Engineer: What is the target, and what are we starting from?

Analyst: The target is CbiX, a cobalamin biosynthesis protein from Gammaproteobacteria; the sequence may cover only one of its domains.
Target sequence: MSARETESAQDTGSVTNTGSYPGSLSTSDTCHVILLAHGSSDPHWKETFEALARPSCDANPKAVVGYMELCEPSLEQQIVRLKKEGANCIKVVPLFLARGRHLRKDVPEMLERYRKEHGISLILTPPIGEHPALAQSIKAIVDDTLKAP
Starting binder, 67 residues: SSEEFVARFQELLKKEDFKGAIELVRGLVEANGISFEELKREMRGHSDEDLVLYMLMKLIEHFRKRQ

In silico complex, binder last:
Amino acid sequence: MSARETESAQDTGSVTNTGSYPGSLSTSDTCHVILLAHGSSDPHWKETFEALARPSCDANPKAVVGYMELCEPSLEQQIVRLKKEGANCIKVVPLFLARGRHLRKDVPEMLERYRKEHGISLILTPPIGEHPALAQSIKAIVDDTLKAP
Amino acid sequence: SSEEFVARFQELLKKEDFKGAIELVRGLVEANGISFEELKREMRGHSDEDLVLYMLMKLIEHFRKRQ
């Protein structure tokens, strides 16, 4: 077992690493992340969406994409997988622009069921449409567009 | 200004006025040489919110390629 297993698994790893072992004993302060999308049966849409998410997933090994419906991997599949990999906390980040029915009803109901079924902490964040980083990205695109001759 | 654009976009999202958001973002898409009619065709059968998201994803992808 390498140092990474002590970061990922308190239950499967052991506390037999020495008392000065900093990574595993400082507890995981960061939750794993599922970037939640609606899903689509259209492979083109899925490909485009995943290309957009790829920099976040590449930079953050604790971030993965999950879909509500229509394609894999589903939200539940990702929750189960991350739990097997030692996750104790998962933040679900909806890739939606507004709250709407999905975030007022569908997703909260799914997460409540999964909390009970899988015994894991699931935190629903606000949708990306409310995140300042989206606004900053749009601003940067507009600024760049206005500079083009 | 970009500040005015973002403020308008955020206002439209708060009101869940996705048709308004489509029209606002359409101007940006077309200014960057991206065909709105093609994007709309590709998103046939999807919600207006999904279309806005797709348009933004295409804009972001476009600008990453220009880096």

Engineer: How does that starting design sit?

Analyst: Every structure and binding effect discussed here is computed from predicted structures; none is measured. In the model, helix 1 and helix 2 of the binder lie against the target's helix from A135 to T145. Binder V6 and F9 pack there, and binder S2 and N32 hydrogen-bond to target D143 and T145. Helix 4 does the most. Its binder residues E49, V52, L53 and L56 meet the target loop around L97, Y54 and M57 reach the target helix from W45 to L52, and F63 and R66 sit by target D144. This is the first baseline.

Engineer: Take D50E + L53N, both on helix 4.

Analyst: Predicted binding is essentially unchanged, so the baseline stays. Binder E50 keeps D50's hydrogen bond to target H38, which fits its retained negative charge. N53 still packs on target L97 but loses L95, which L53 also touched.

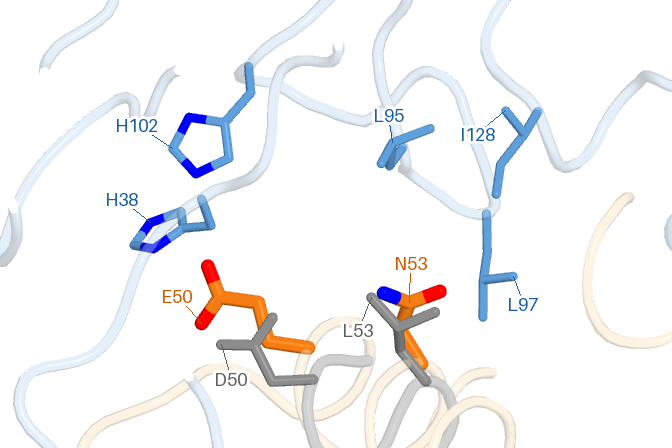
Close-up of L53N and D50E near target H38, L95, L97, H102 and I128, with the old side chain gray, the new one orange and the target's residues blue. Each close-up shows one of several predicted models, with close polar atoms joined by dashes; the text follows the consensus of the predictions, so the two can differ.

Engineer: Next, E3R + F5N on helix 1, M43F on helix 3 and K58I on helix 4.

Analyst: Predicted affinity is lower, and the baseline stays. Binder E3 packs on target K139, while R3 makes no steady contact, perhaps because two positive charges repel. N5 keeps F5's packing on target V142 but loses I138. F43 still packs on target W45, and I58 gains L52. The four mutations come together, so none can be blamed alone.

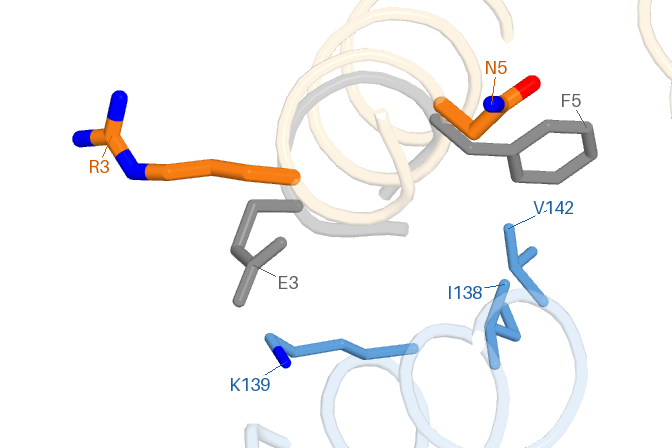
Close-up of F5N and E3R near target I138, K139 and V142.

Engineer: What about F9W on helix 1 with E16Y in the loop after it?

Analyst: The modelled interaction is about as strong as before, and the baseline is kept. W9 holds F9's packing on target I138 and adds L97. Y16 gives up E16's salt bridge with target R104 and packs on A98 instead. The gains and the loss may offset each other.

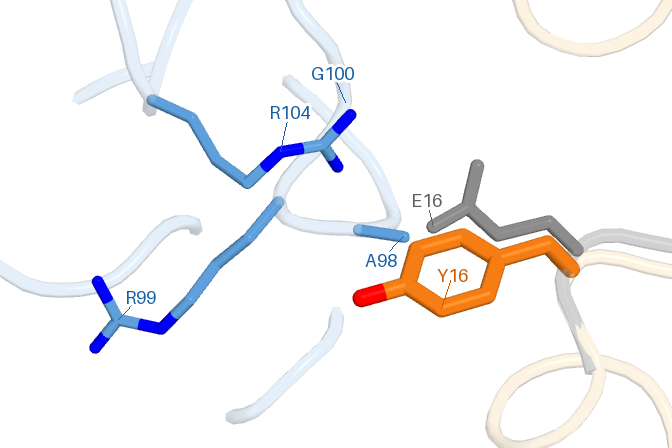
Close-up of E16Y near target A98, R99, G100 and R104.

Engineer: Now L28M on helix 2, E42K on helix 3, and L53M + R64Y on helix 4.

Analyst: There is no real change in predicted binding, so nothing carries forward. M28 keeps all of L28's contacts, with target I141, V142 and T145, as one might expect from another hydrophobic side chain. M53 still packs on target L97, trading L95 for F96 and I128. K42 packs on target H44, and Y64 makes only a slight contact with S137.

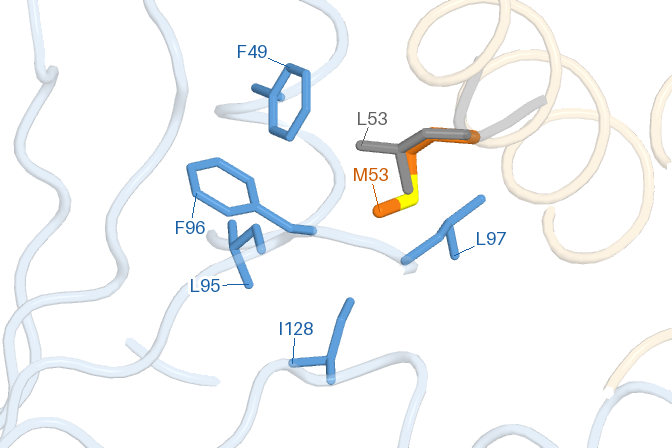
Close-up of L53M near target F49, L95, F96, L97 and I128.

Engineer: E16D in the loop, plus R64P on helix 4?

Analyst: Predicted binding is reduced, and the baseline stands. D16 loses the salt bridge with target R104 and only grazes A98. However, E16Y also loses that bridge, in a design that holds level. Proline is a poor fit inside a helix, so R64P is the likelier cause, though the pair isn't separated.

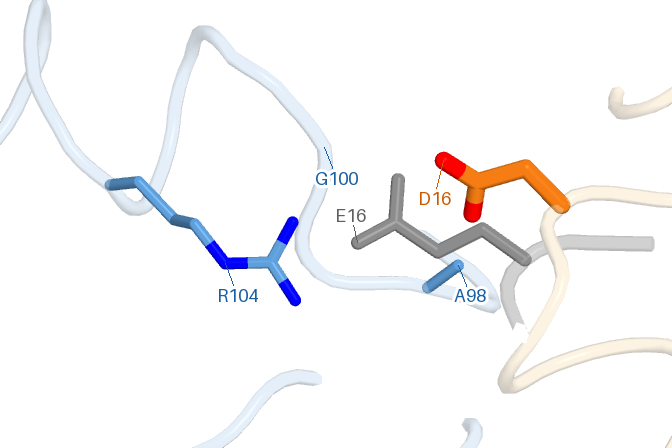
Close-up of E16D near target A98, G100 and R104.

Engineer: L13I on helix 1 with N32H on helix 2.

Analyst: This one comes out level with the baseline, which remains in place. I13 stays on target L97 and swaps G129 for A98. H32 keeps N32's hydrogen bond to target T145 and also packs on I141. Both positions hold on to their main contacts, which probably explains the steady prediction.

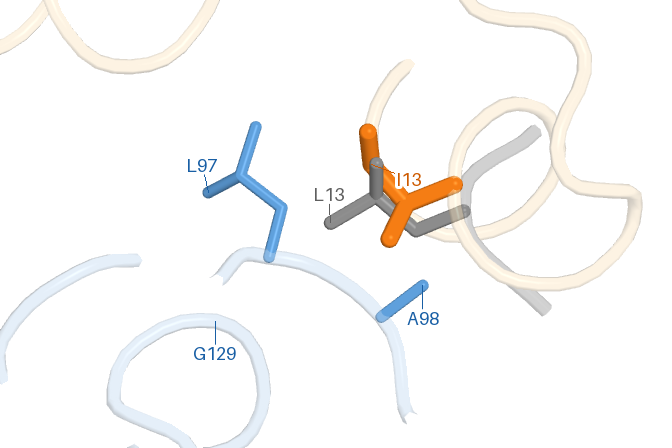
Close-up of L13I near target L97, A98 and G129.

Engineer: Then F5L + Q10V, both on helix 1.

Analyst: The modelled interaction gets weaker, so neither mutation is kept. L5 still packs on target V142 but not on I138, and V10 loses Q10's light contact with A135. Binder L28 also lets go of target I141 and T145. Less packing along this helix fits the result, but the cause can't be assigned to one mutation.

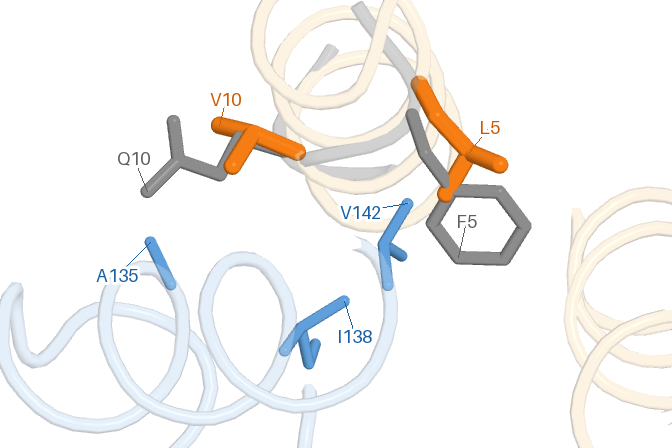
Close-up of F5L and Q10V near target A135, I138 and V142.

Engineer: E3M on helix 1 and I60Q on helix 4.

Analyst: Predicted affinity stays about where it was, as does the baseline. M3 keeps only a faint contact with target K139, where E3 packs. Q60 lightly touches target L52, S137 and I141, where I60 has a weak contact with I141 alone. Neither shift is large, which suits the flat outcome.

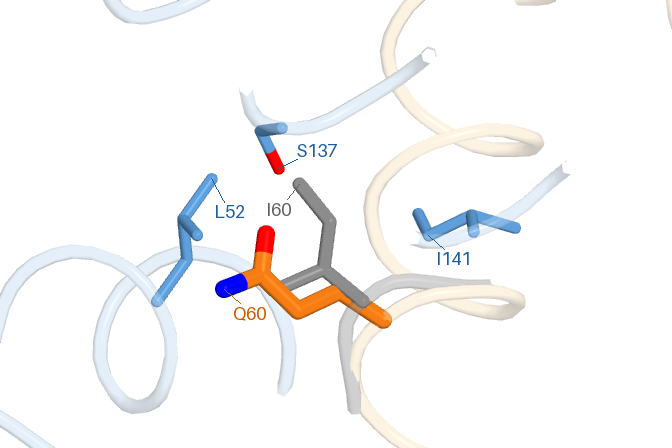
Close-up of I60Q near target L52, S137 and I141.

Engineer: L56I + K58S, both on helix 4.

Analyst: Predicted binding barely moves, and the baseline holds. I56 keeps target I138 but loses L97, while S58 grazes L52, where K58 has no steady contact. Isoleucine is as greasy as leucine, so the swap at 56 is probably a mild one.

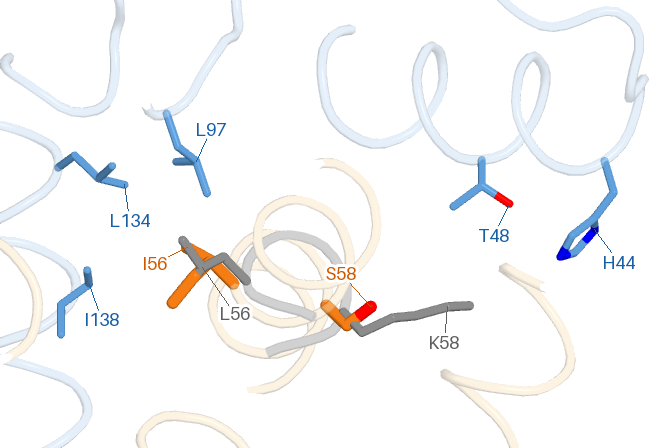
Close-up of L56I and K58S near target H44, T48, L97, L134 and I138.

Engineer: F9K on helix 1, E16D in the loop, and E49I + F63R on helix 4.

Analyst: Predicted binding is greatly reduced, and the baseline stays. The model no longer places the binder reliably, so there are no new contacts to interpret. In the baseline, F9 packs on target I138, E16 pairs with R104, E49 hydrogen-bonds to the backbone of L97 and A98, and F63 packs on I141 and D144. Which change does the damage is unknown.

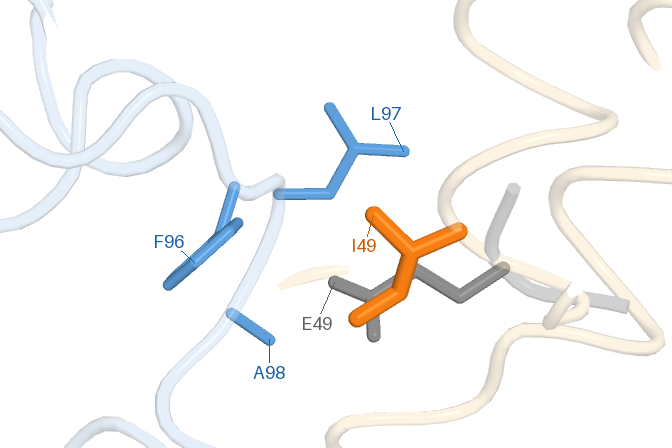
Close-up of E49I near target F96, L97 and A98.

Engineer: F18I on helix 2 with M57L on helix 4.

Analyst: Predicted affinity is lower, so both are dropped. L57 keeps M57's packing on target F49 and L52. I18, by contrast, loses F18's contact with target A98, perhaps because it is smaller than phenylalanine. That makes F18I the suspect, but this design alone can't prove it.

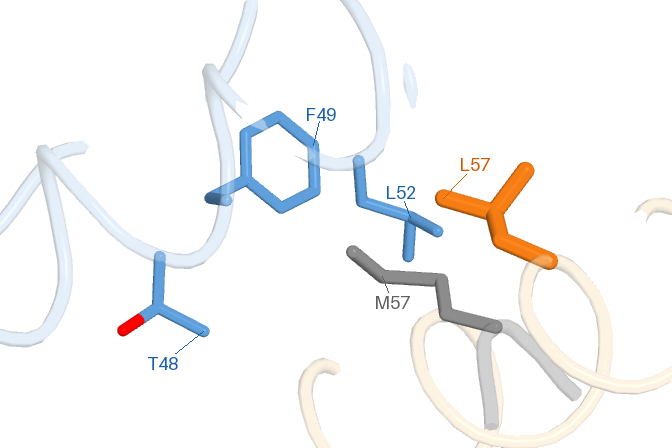
Close-up of M57L near target T48, F49 and L52.

Engineer: L13S on helix 1 and V52F on helix 4.

Analyst: The modelled interaction becomes far weaker, and the baseline is retained. S13 loses L13's packing on target L97 and G129 and merely brushes A98. F52 still packs on L97, as V52 does, but binder E49 loses its packing there. A small polar residue in a greasy spot is a plausible cause, though V52F may contribute.

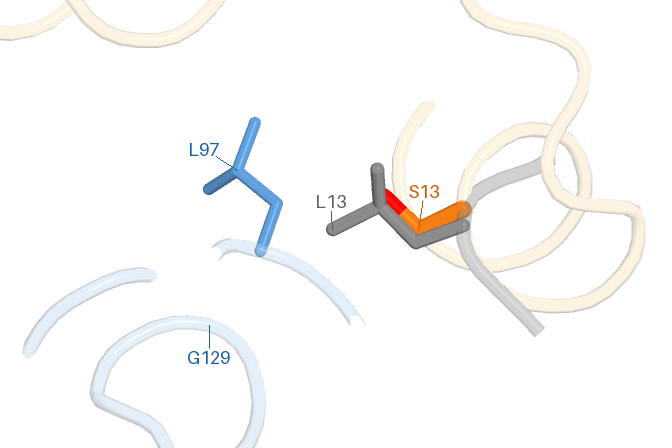
Close-up of L13S near target L97 and G129.

Engineer: L53S + R66F, both on helix 4.

Analyst: Predicted binding is reduced, and the baseline stays. S53 hardly touches target L97, and F66 loses R66's salt bridge with target D144. Phenylalanine has no charge to replace that bridge, which may explain the drop, but serine at 53 could share the blame. Binder H46 gains a hydrogen bond to target S40, evidently without rescuing the design.

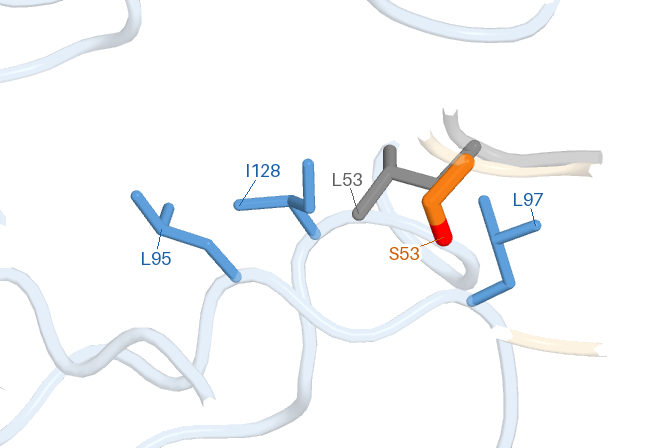
Close-up of L53S near target L95, L97 and I128.

Engineer: F18W on helix 2, again with M57L on helix 4.

Analyst: Predicted binding is unchanged, and so is the baseline. W18 keeps target A98 and adds L97, while L57 again packs on F49 and L52. Since M57L is also in the F18I design, the comparison isolates position 18: tryptophan is predicted to do better than isoleucine there, probably because a large aromatic side chain keeps the contact.

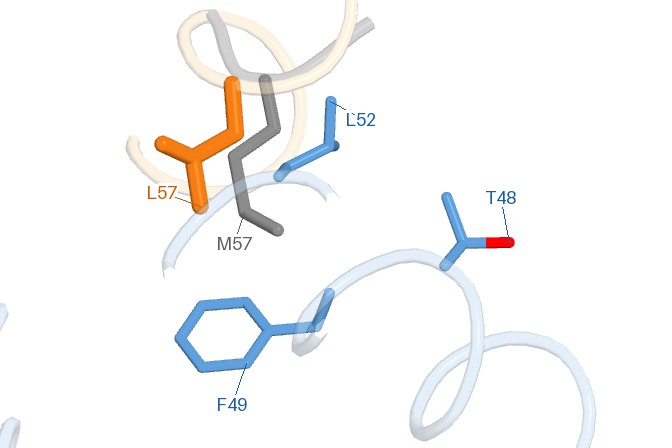
Close-up of M57L near target T48, F49 and L52.

Engineer: S2W + L13Y on helix 1, with K58Q + I60R on helix 4.

Analyst: Predicted affinity is much lower, and the baseline remains. Again the binder has no dependable placement, so the contacts can't say why. What the baseline puts at risk is S2's hydrogen bond to target D143 and L13's packing on L97 and G129; K58 and I60 contribute little.

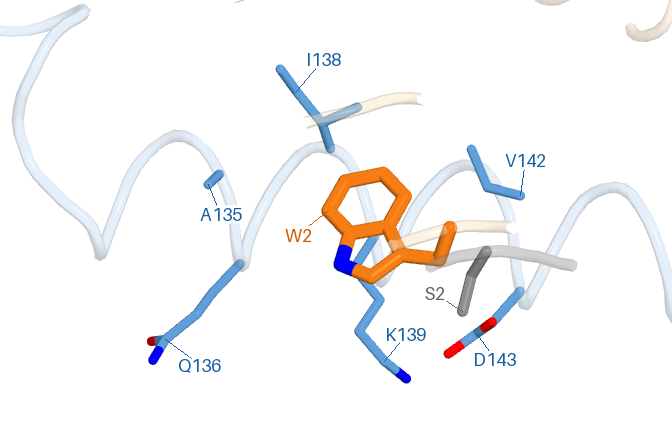
Close-up of S2W near target A135, Q136, I138, K139, V142 and D143.

Engineer: M43A on helix 3 and E61L on helix 4.

Analyst: Predicted binding is improved, and M43A + E61L become part of the new baseline. A43 still packs on target W45. L61 packs on target T48, A51 and L52, where E61 has no steady contact; a greasy side chain probably suits that surface better than a charged one. H46 also contacts target S40. The two mutations aren't tested apart.

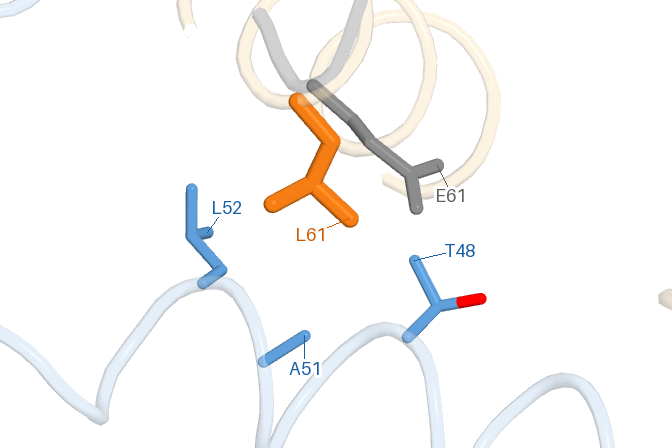
Close-up of E61L near target T48, A51 and L52.

Engineer: On that baseline, L53N + F63H, both on helix 4.

Analyst: The modelled interaction gets stronger, and both mutations join the baseline. N53 keeps target L97 and now hydrogen-bonds to the backbone of L95 and L97. H63 keeps F63's packing on A140 and I141 and hydrogen-bonds to D144. Polar side chains that also keep their packing may explain the gain. It comes despite lost contacts from binder F18 and E49.

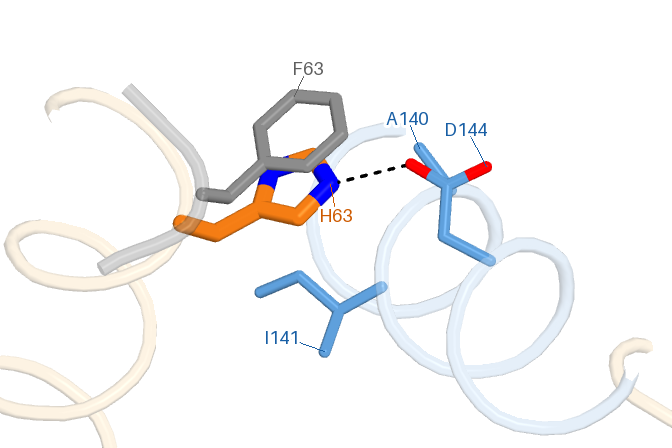
Close-up of F63H near target A140, I141 and D144.

Engineer: Now F5D on helix 1, R26K on helix 2, and E49F + D50E on helix 4.

Analyst: Predicted affinity is higher, and all four are carried forward. F49 packs on target F96, A98 and H102, replacing E49's hydrogen bond to the backbone of G100; an aromatic side chain plausibly suits that patch. E50 hydrogen-bonds to target H38 as well as H102. D5 keeps V142 but loses I138, and K26, like R26, touches nothing steadily. Individual credit stays open.

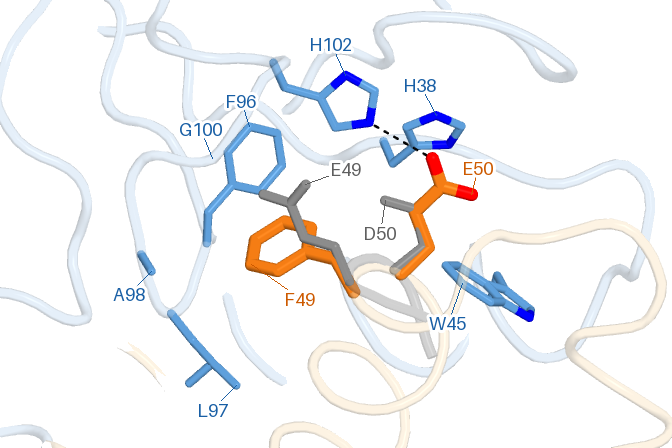
Close-up of E49F and D50E near target H38, W45, F96, L97, A98, G100 and H102.

Engineer: So which design ends up best?

Analyst: This last one, with M43A, E61L, L53N, F63H, F5D, R26K, E49F and D50E. Its predicted binding is far stronger than the starting design's.
Final binder: SSEEDVARFQELLKKEDFKGAIELVKGLVEANGISFEELKREARGHSDFELVNYMLMKLILHHRKRQ

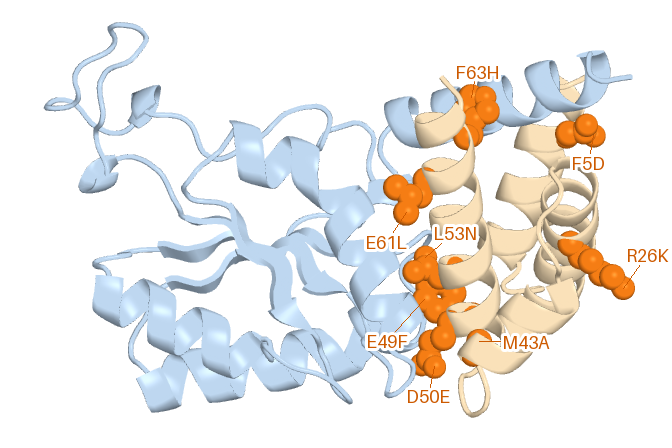
The whole final complex, with the target pale blue, the binder pale orange and the side chains that differ from the start shown as orange spheres.

Engineer: What does this target want from a binder?

Analyst: The predictions favor a helix 4 that mixes greasy and polar side chains. Binder positions 57 and 61 want hydrophobic residues against the target's T48 to L52 stretch. Position 49 seems to suit an aromatic by F96, A98 and H102, and position 50 an acid by H38 and H102. Asparagine at 53 can hydrogen-bond to the L95 and L97 backbone, and histidine at 63 can pack on A140 and I141 while reaching D144. These gains come from combined mutations, so each is a lead rather than a proven rule.

On helix 1, keep positions 6 and 9 hydrophobic along the target's A135 to K139 stretch, and position 13 aliphatic near L97. Position 3 is better acidic or neutral than positive, given target K139. Position 5 is unsettled: asparagine and leucine appear in weaker designs, aspartate in a stronger one. At 18, an aromatic is favored over isoleucine, although F18's own contact is gone in the final model.

Be wary of proline within helix 4, of serine at 13, and of giving up R66's salt bridge with target D144 without a replacement; each appears in a design predicted to be weaker, though never alone.